Side-chain changes in a nanobody modelled against a Vibrionaceae orphan protein

The surface covered by the binder is made up of helix and loop residues from two stretches of the target chain, one near the N-terminus and one in the second half. The target is an orphan protein from Vibrionaceae, and the sequence used may be a single domain of it. The binder is a nanobody (VHH).

Target sequence: MGSAATVPEEMKLNVICRLEPGCLGPEGASKIDDFCQYILDEMNALNSGFISLAVVPRNDKSLPEMQFNMSGRKLTRDQAGKYLEKFDKSIDDFEGELEGKLEVLIDKFMGY

Starting nanobody: EVQLVESGGGLVQAGGSLRLSCVASGITSRPFILAWYRQPPGNERDWVATILGGDTSYADSVKGRFTVSRDNAKNTLYLQMNSLEPEDTATYYCWDFDHEIWGQGTLVTVSS

Structure prediction before any mutation:
């Protein structure tokens, strides 16, 4: 039964979403830190007893836009998907919800 | 109904070794994620090691001394503990993430 599932902290899926500054237009590099701060409360709504989400600027281009960890170890996307299946979530749906929320927040932040 | 039973604990001198076992029964599917935790006397339960598929992770305090492994045919999770120190004294528990259950624990006492 997964509807209020809570796991020990080390067993949570840690999701790091790194945002390219270009998502905020040509001046994105100067805005990305403020944007990531602006969206904190909305992104916290995606946290749960089994997911810990961080949305940060992608300052190091060698790092991926989406990274999954557990117990201090990097997971593949397939492994993260298997994890989420135990809580009746698909990784595609999770990523889509995240992208959708980010699109709305970008529009609000930019005044569109 | 899934149950986990740890065994292999006991009294050992510092520098010694022990191998803990965690046997699962009532399993209908092979666990994806298994972990060891320990609770020192009078303290909170601490993470020790995780095995996820074939990948392993360790707390800094046990790296290089402890090895987690599994035997899928026997539904058994192992913790090989070498170079034991008095600070390793604790009740050791296995955790099956997939079925969300803890074992009963097995006591390890390391004397100086």

Residues are numbered sequentially along each chain, without an antibody numbering scheme. On the target, the helical part of the site comprises E10, M11, Q79, K82, Y83, K86 and F87, and the loops contribute A5, T6, V7, P8, M70, S71, R73 and L75. All structures and effects described here come from computation, and none has been measured in an experiment.

Each trial makes one change to the running best and is compared with it. The first running best is the starting nanobody, for which the modelling finds no reliable placement on the target.

Trial 1 changes F32M in the binder's CDR1 and scores below the starting design. A flexible thioether chain replaces a flat aromatic ring. Neither version has a dependable position on the target, so there are no contacts to explain the difference, and F32 stays.

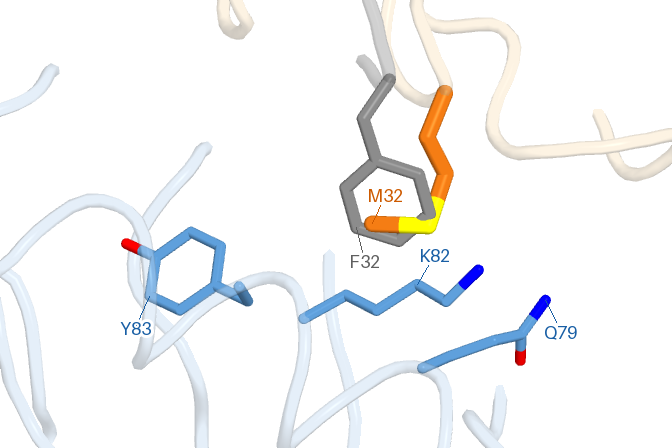
The binder change F32M near target residues Q79, K82 and Y83, with the old side chain in gray, the new one in orange and the target's residues in blue. Each close-up shows one of several predicted models, with close polar atoms joined by dashes; a bond that most other predictions lack is treated as absent in the text.

In trial 2, A35G in CDR1, computed binding goes down. Glycine removes a methyl group and gives the backbone more freedom. The complex is uncertain before and after, so the loss cannot be tied to a contact. A35 is retained.

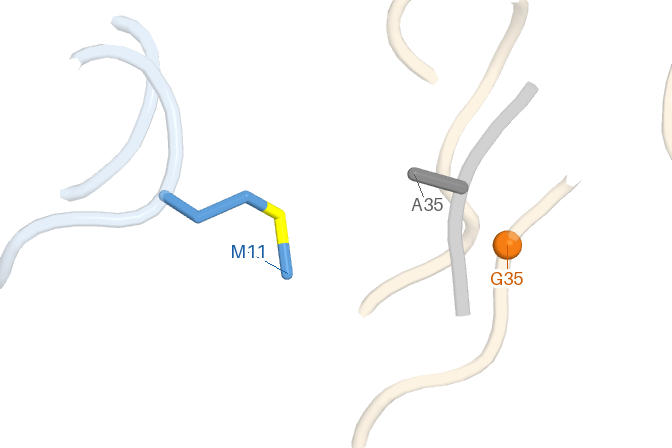
Close-up of A35G with target residue M11.

Trial 3, T50K in CDR2, scores below the running best. A short side chain with a hydroxyl gives way to a long, positively charged one. The nanobody still has no well-defined placement from which to read a cause, and the change is dropped.

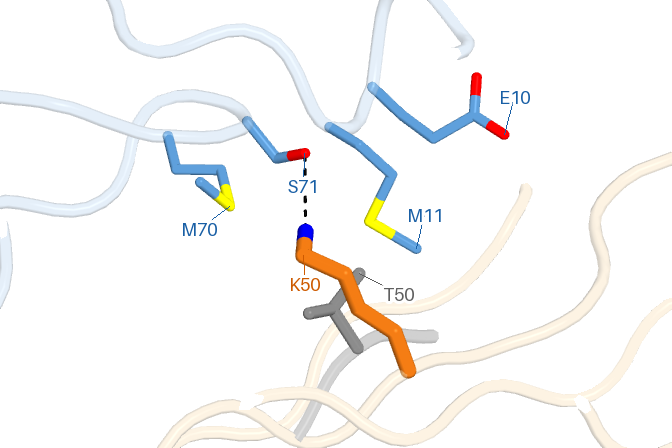
T50K shown with target residues E10, M11, M70 and S71.

With F32L in trial 4, computed binding goes down. Leucine keeps this CDR1 position hydrophobic but, like methionine, lacks the ring. That hints at a preference for phenylalanine, although neither model is reliable enough to show why. The starting design remains the running best.

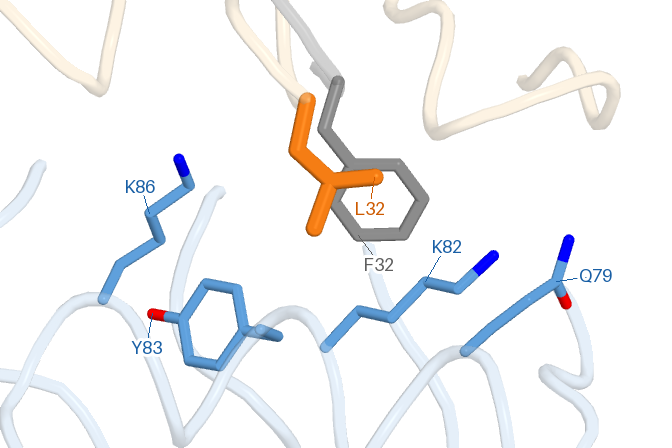
F32L beside target residues Q79, K82, Y83 and K86.

Trial 5 introduces F97N in CDR3 and scores far above the running best. The nanobody now takes up a well-defined position, with its N97 resting against M11 of the target. One reading is that the bulky phenyl ring keeps CDR3 from settling onto this surface, whereas the smaller asparagine fits. With no trustworthy earlier complex to compare, that remains an inference. F97N is carried forward.

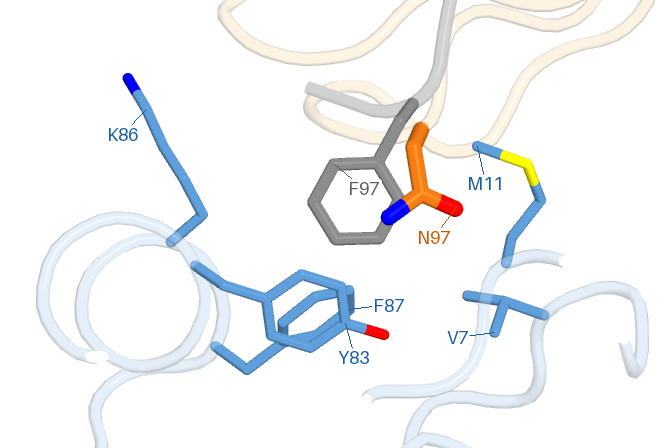
F97N among target residues V7, M11, Y83, K86 and F87.

Trial 6 is I33D in CDR1, and computed binding goes down sharply. The binder's I33 sits against the target's M11, M70 and Y83, a largely nonpolar cluster, while the aspartate variant has no reliable placement. A carboxylate here would probably have to shed water without finding a positive partner, which is costly. The change is discarded.

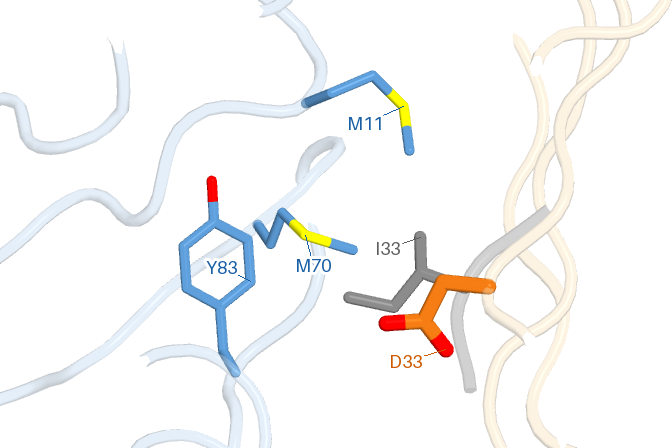
I33D laid onto the earlier design's pose, with target residues M11, M70 and Y83.

In trial 7, W95V in CDR3 scores far below the running best. The binder's tryptophan lies across V7, P8 and M11 of the target, and with valine the complex becomes uncertain. Valine is also hydrophobic, but it is likely too small to cover a patch that the broad indole ring spans. W95 stays.

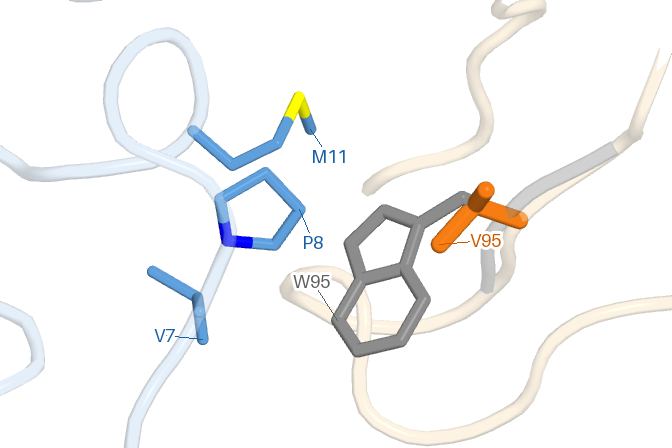
W95V superimposed on the earlier design's pose, with target residues V7, P8 and M11.

Trial 8 makes the change I33V in CDR1, and computed binding goes up. Isoleucine touches the target's M11, M70 and Y83, whereas valine, one carbon smaller, keeps only M70 in this model. Elsewhere, the binder's F32 gains contact with target Y83, and the binder's N97 with target V7. The smaller side chain may let its neighbours settle closer while keeping the nonpolar character that aspartate lacks. The running best now carries F97N and I33V.

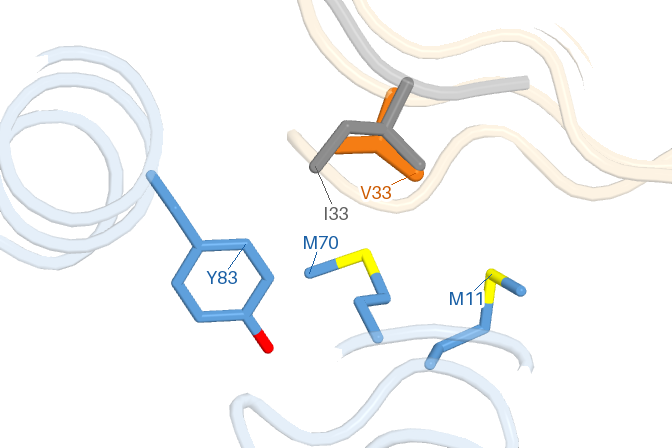
Close-up of I33V with target residues M11, M70 and Y83.

Trial 9, D98Y in CDR3, scores far below the running best. The binder's D98 lies against the target's K86 and forms a salt bridge with it, and the tyrosine variant cannot be placed with confidence. Losing the charge pair is a plausible cause, although the added bulk of the ring may contribute. D98 is kept.

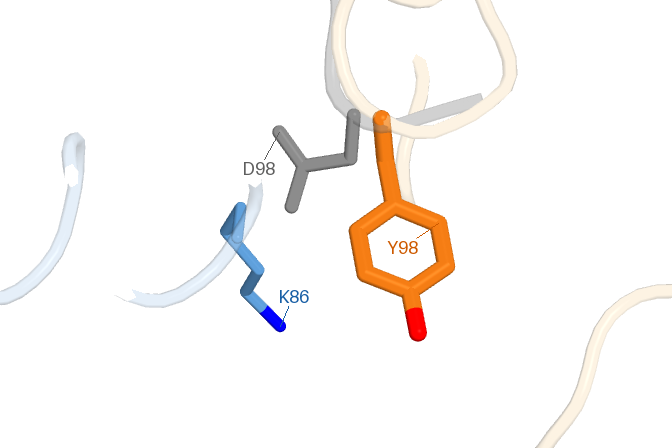
D98Y laid onto the earlier design's pose, with target residue K86.

Computed binding goes down steeply with F32W in CDR1, the change made in trial 10. Phenylalanine nestles against the target's Q79, K82 and Y83, but tryptophan reaches only K82. The nanobody shifts on the target, and its L52 loses contact with target Q79. The larger ring apparently does not fit in the same place. Since methionine and leucine also score lower in the starting design, the position seems to need the particular size and flat shape of a phenyl ring. F32 remains.

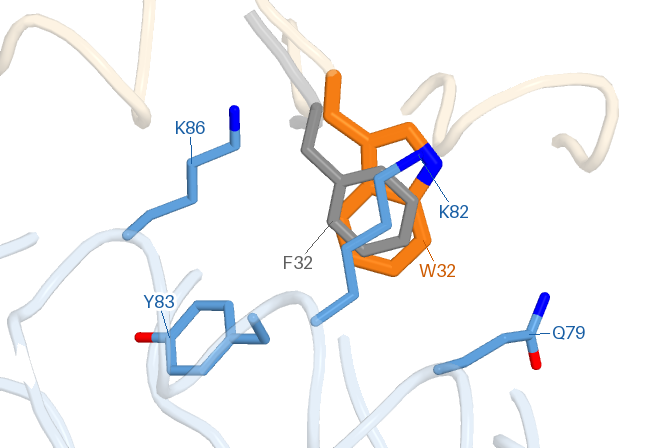
F32W with target residues Q79, K82, Y83 and K86.

Trial 11 changes T50H in CDR2 and scores well below the running best, by a large margin. The binder's T50 touches the target's M11 and S71 and makes a hydrogen bond to S71. With histidine, no dependable complex is found. Histidine and lysine can both form hydrogen bonds, yet both score lower, which suggests that the site has room only for a compact side chain with its polar group close to the backbone. The change is not kept.

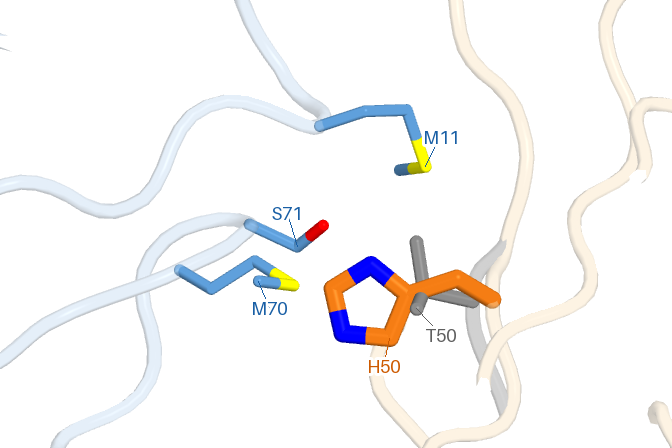
T50H superimposed on the earlier design's pose, with target residues M11, M70 and S71.

In trial 12, D55K in CDR2, computed binding goes down a long way. The binder's aspartate lies against the target's R73 and hydrogen-bonds to its Q79, while the lysine variant has no settled position. Reversing the charge next to an arginine probably turns attraction into repulsion, and it also removes the carboxylate that accepts the hydrogen bond. D55 stays.

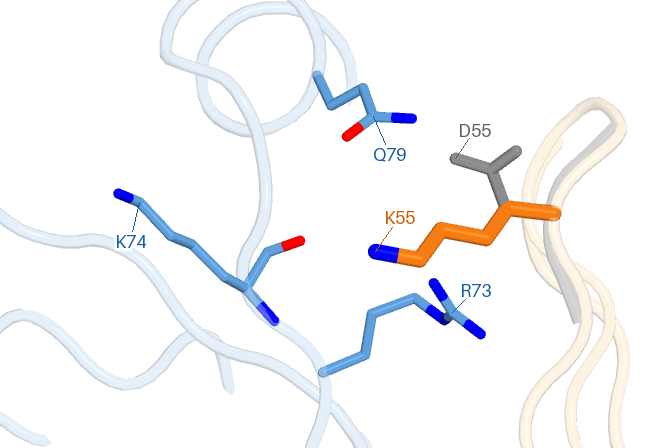
D55K laid onto the earlier design's pose, with target residues R73, K74 and Q79.

Trial 13, V33L in CDR1, scores far below the running best. The binder's valine rests on the target's M70, and with leucine the placement is no longer reliable. Leucine is the same size as isoleucine, which does give a defined complex, so size alone is an unlikely explanation. Valine and isoleucine branch at the beta carbon, whereas leucine branches one carbon farther out. The pocket appears to favor a nonpolar, beta-branched residue, preferably the smaller one, and V33 is retained.

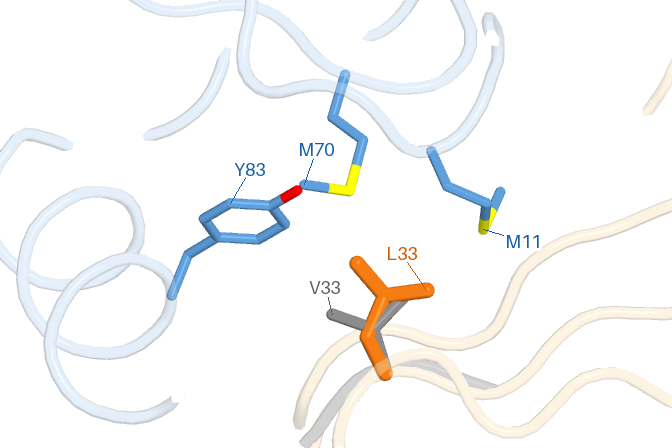
V33L superimposed on the earlier design's pose, with target residues M11, M70 and Y83.

Trial 14 makes the change A35S in CDR1, and computed binding goes down markedly. The methyl group of the binder's A35 touches the target's M11, while the serine variant yields no trustworthy complex. An added hydroxyl may be poorly accommodated against methionine. Together with the lower score for glycine, this points to a need for a small nonpolar side chain, and alanine stays.

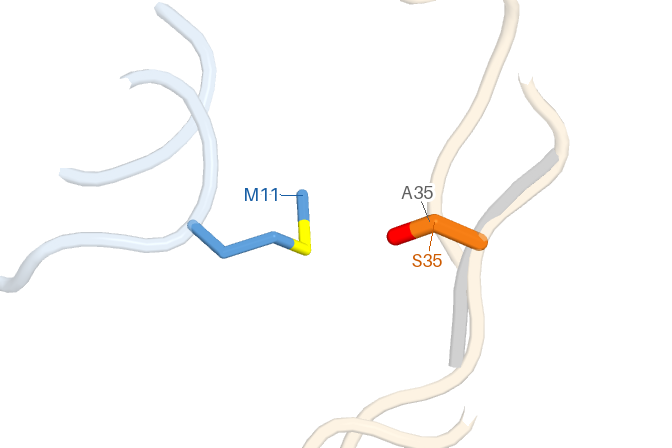
A35S laid onto the earlier design's pose, with target residue M11.

Trial 15 introduces G53E in CDR2 and scores above the running best. The binder's glycine makes no consistent contact with the target, whereas glutamate forms a salt bridge with the target's K82. The gain likely comes from placing a negative charge within reach of this lysine, at a position that has no side chain to give up. G53E joins F97N and I33V in the running best.

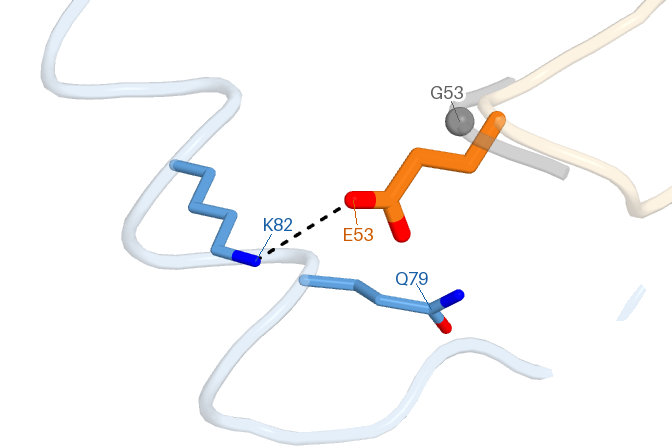
Close-up of G53E with target residues Q79 and K82.

In trial 16, R30P in CDR1, computed binding is essentially unchanged. The binder's R30 only grazes the target's K86, and proline makes no consistent contact. Elsewhere, the binder's T56 gains a backbone hydrogen bond to the target's R73, while the binder's D55 loses its salt bridge to the same arginine. These differences may offset each other, and position 30 itself seems peripheral. The change is not carried forward.

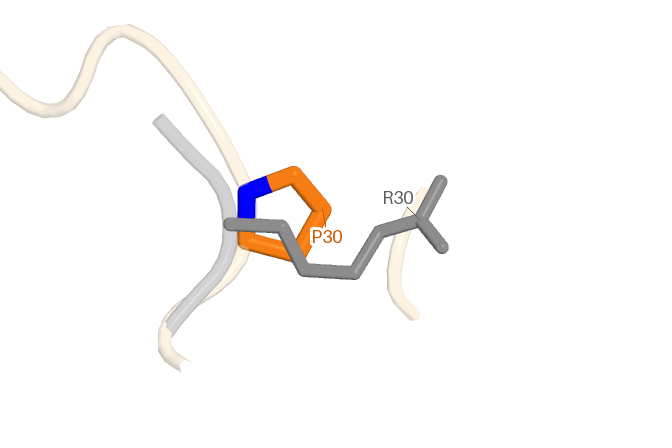
Close-up of R30P, with no target residue near enough to be drawn.

The best design overall is the one from trial 15, which carries I33V, G53E and F97N. It scores far above the starting nanobody, and its interface is predicted with confidence.

Final nanobody: EVQLVESGGGLVQAGGSLRLSCVASGITSRPFVLAWYRQPPGNERDWVATILEGDTSYADSVKGRFTVSRDNAKNTLYLQMNSLEPEDTATYYCWDNDHEIWGQGTLVTVSS

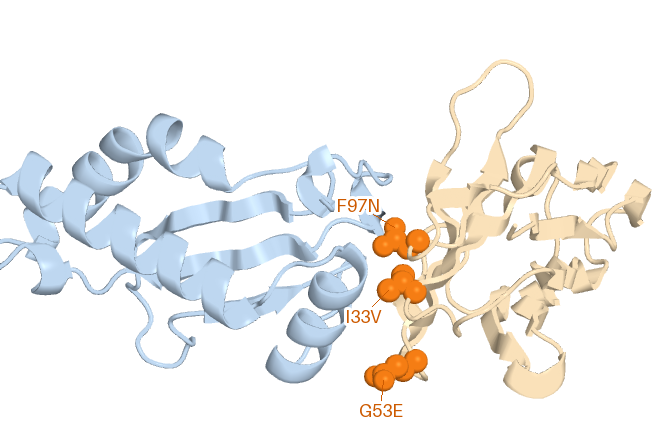
The whole final complex, with the target in pale blue, the binder in pale orange and the side chains that differ from the start as orange spheres.

The predictions favor a binder that covers the target's nonpolar centre with closely fitted side chains. Around the target's V7, P8 and M11, they favor a broad ring at binder position 95, alanine at 35, and asparagine over phenylalanine at 97, the change behind the largest gain. Valine at binder position 33 suits the target's M70 and Y83, both of which it touches in the final model. Phenylalanine at 32 fits along the target's Q79, K82, Y83 and K86, and threonine at 50 supplies a compact hydrogen-bonding partner for the target's S71.

Around this centre, the predictions favor acidic residues facing the target's basic ones: binder E53 with K82, binder D55 with R73, and binder D98 with K86. Other contacts in the final model are not probed by any trial. The binder's framework residues Y37, W47 and W102 lie over the target's P8, E10 and S71, and Y37 hydrogen-bonds to E10. The binder's L52 touches target M70, L75 and Q79, its S57 hydrogen-bonds to the backbone of target S71, and its E100 meets target A5 and F87.

On the predicted evidence, the binder changes to avoid are a charge or a leucine at 33, glycine or serine at 35, larger side chains at 50, and a small one at 95. The predictions also disfavor exchanging the phenyl ring at 32 for an aliphatic chain or a bigger ring, and giving up the negative charge at 55 or 98.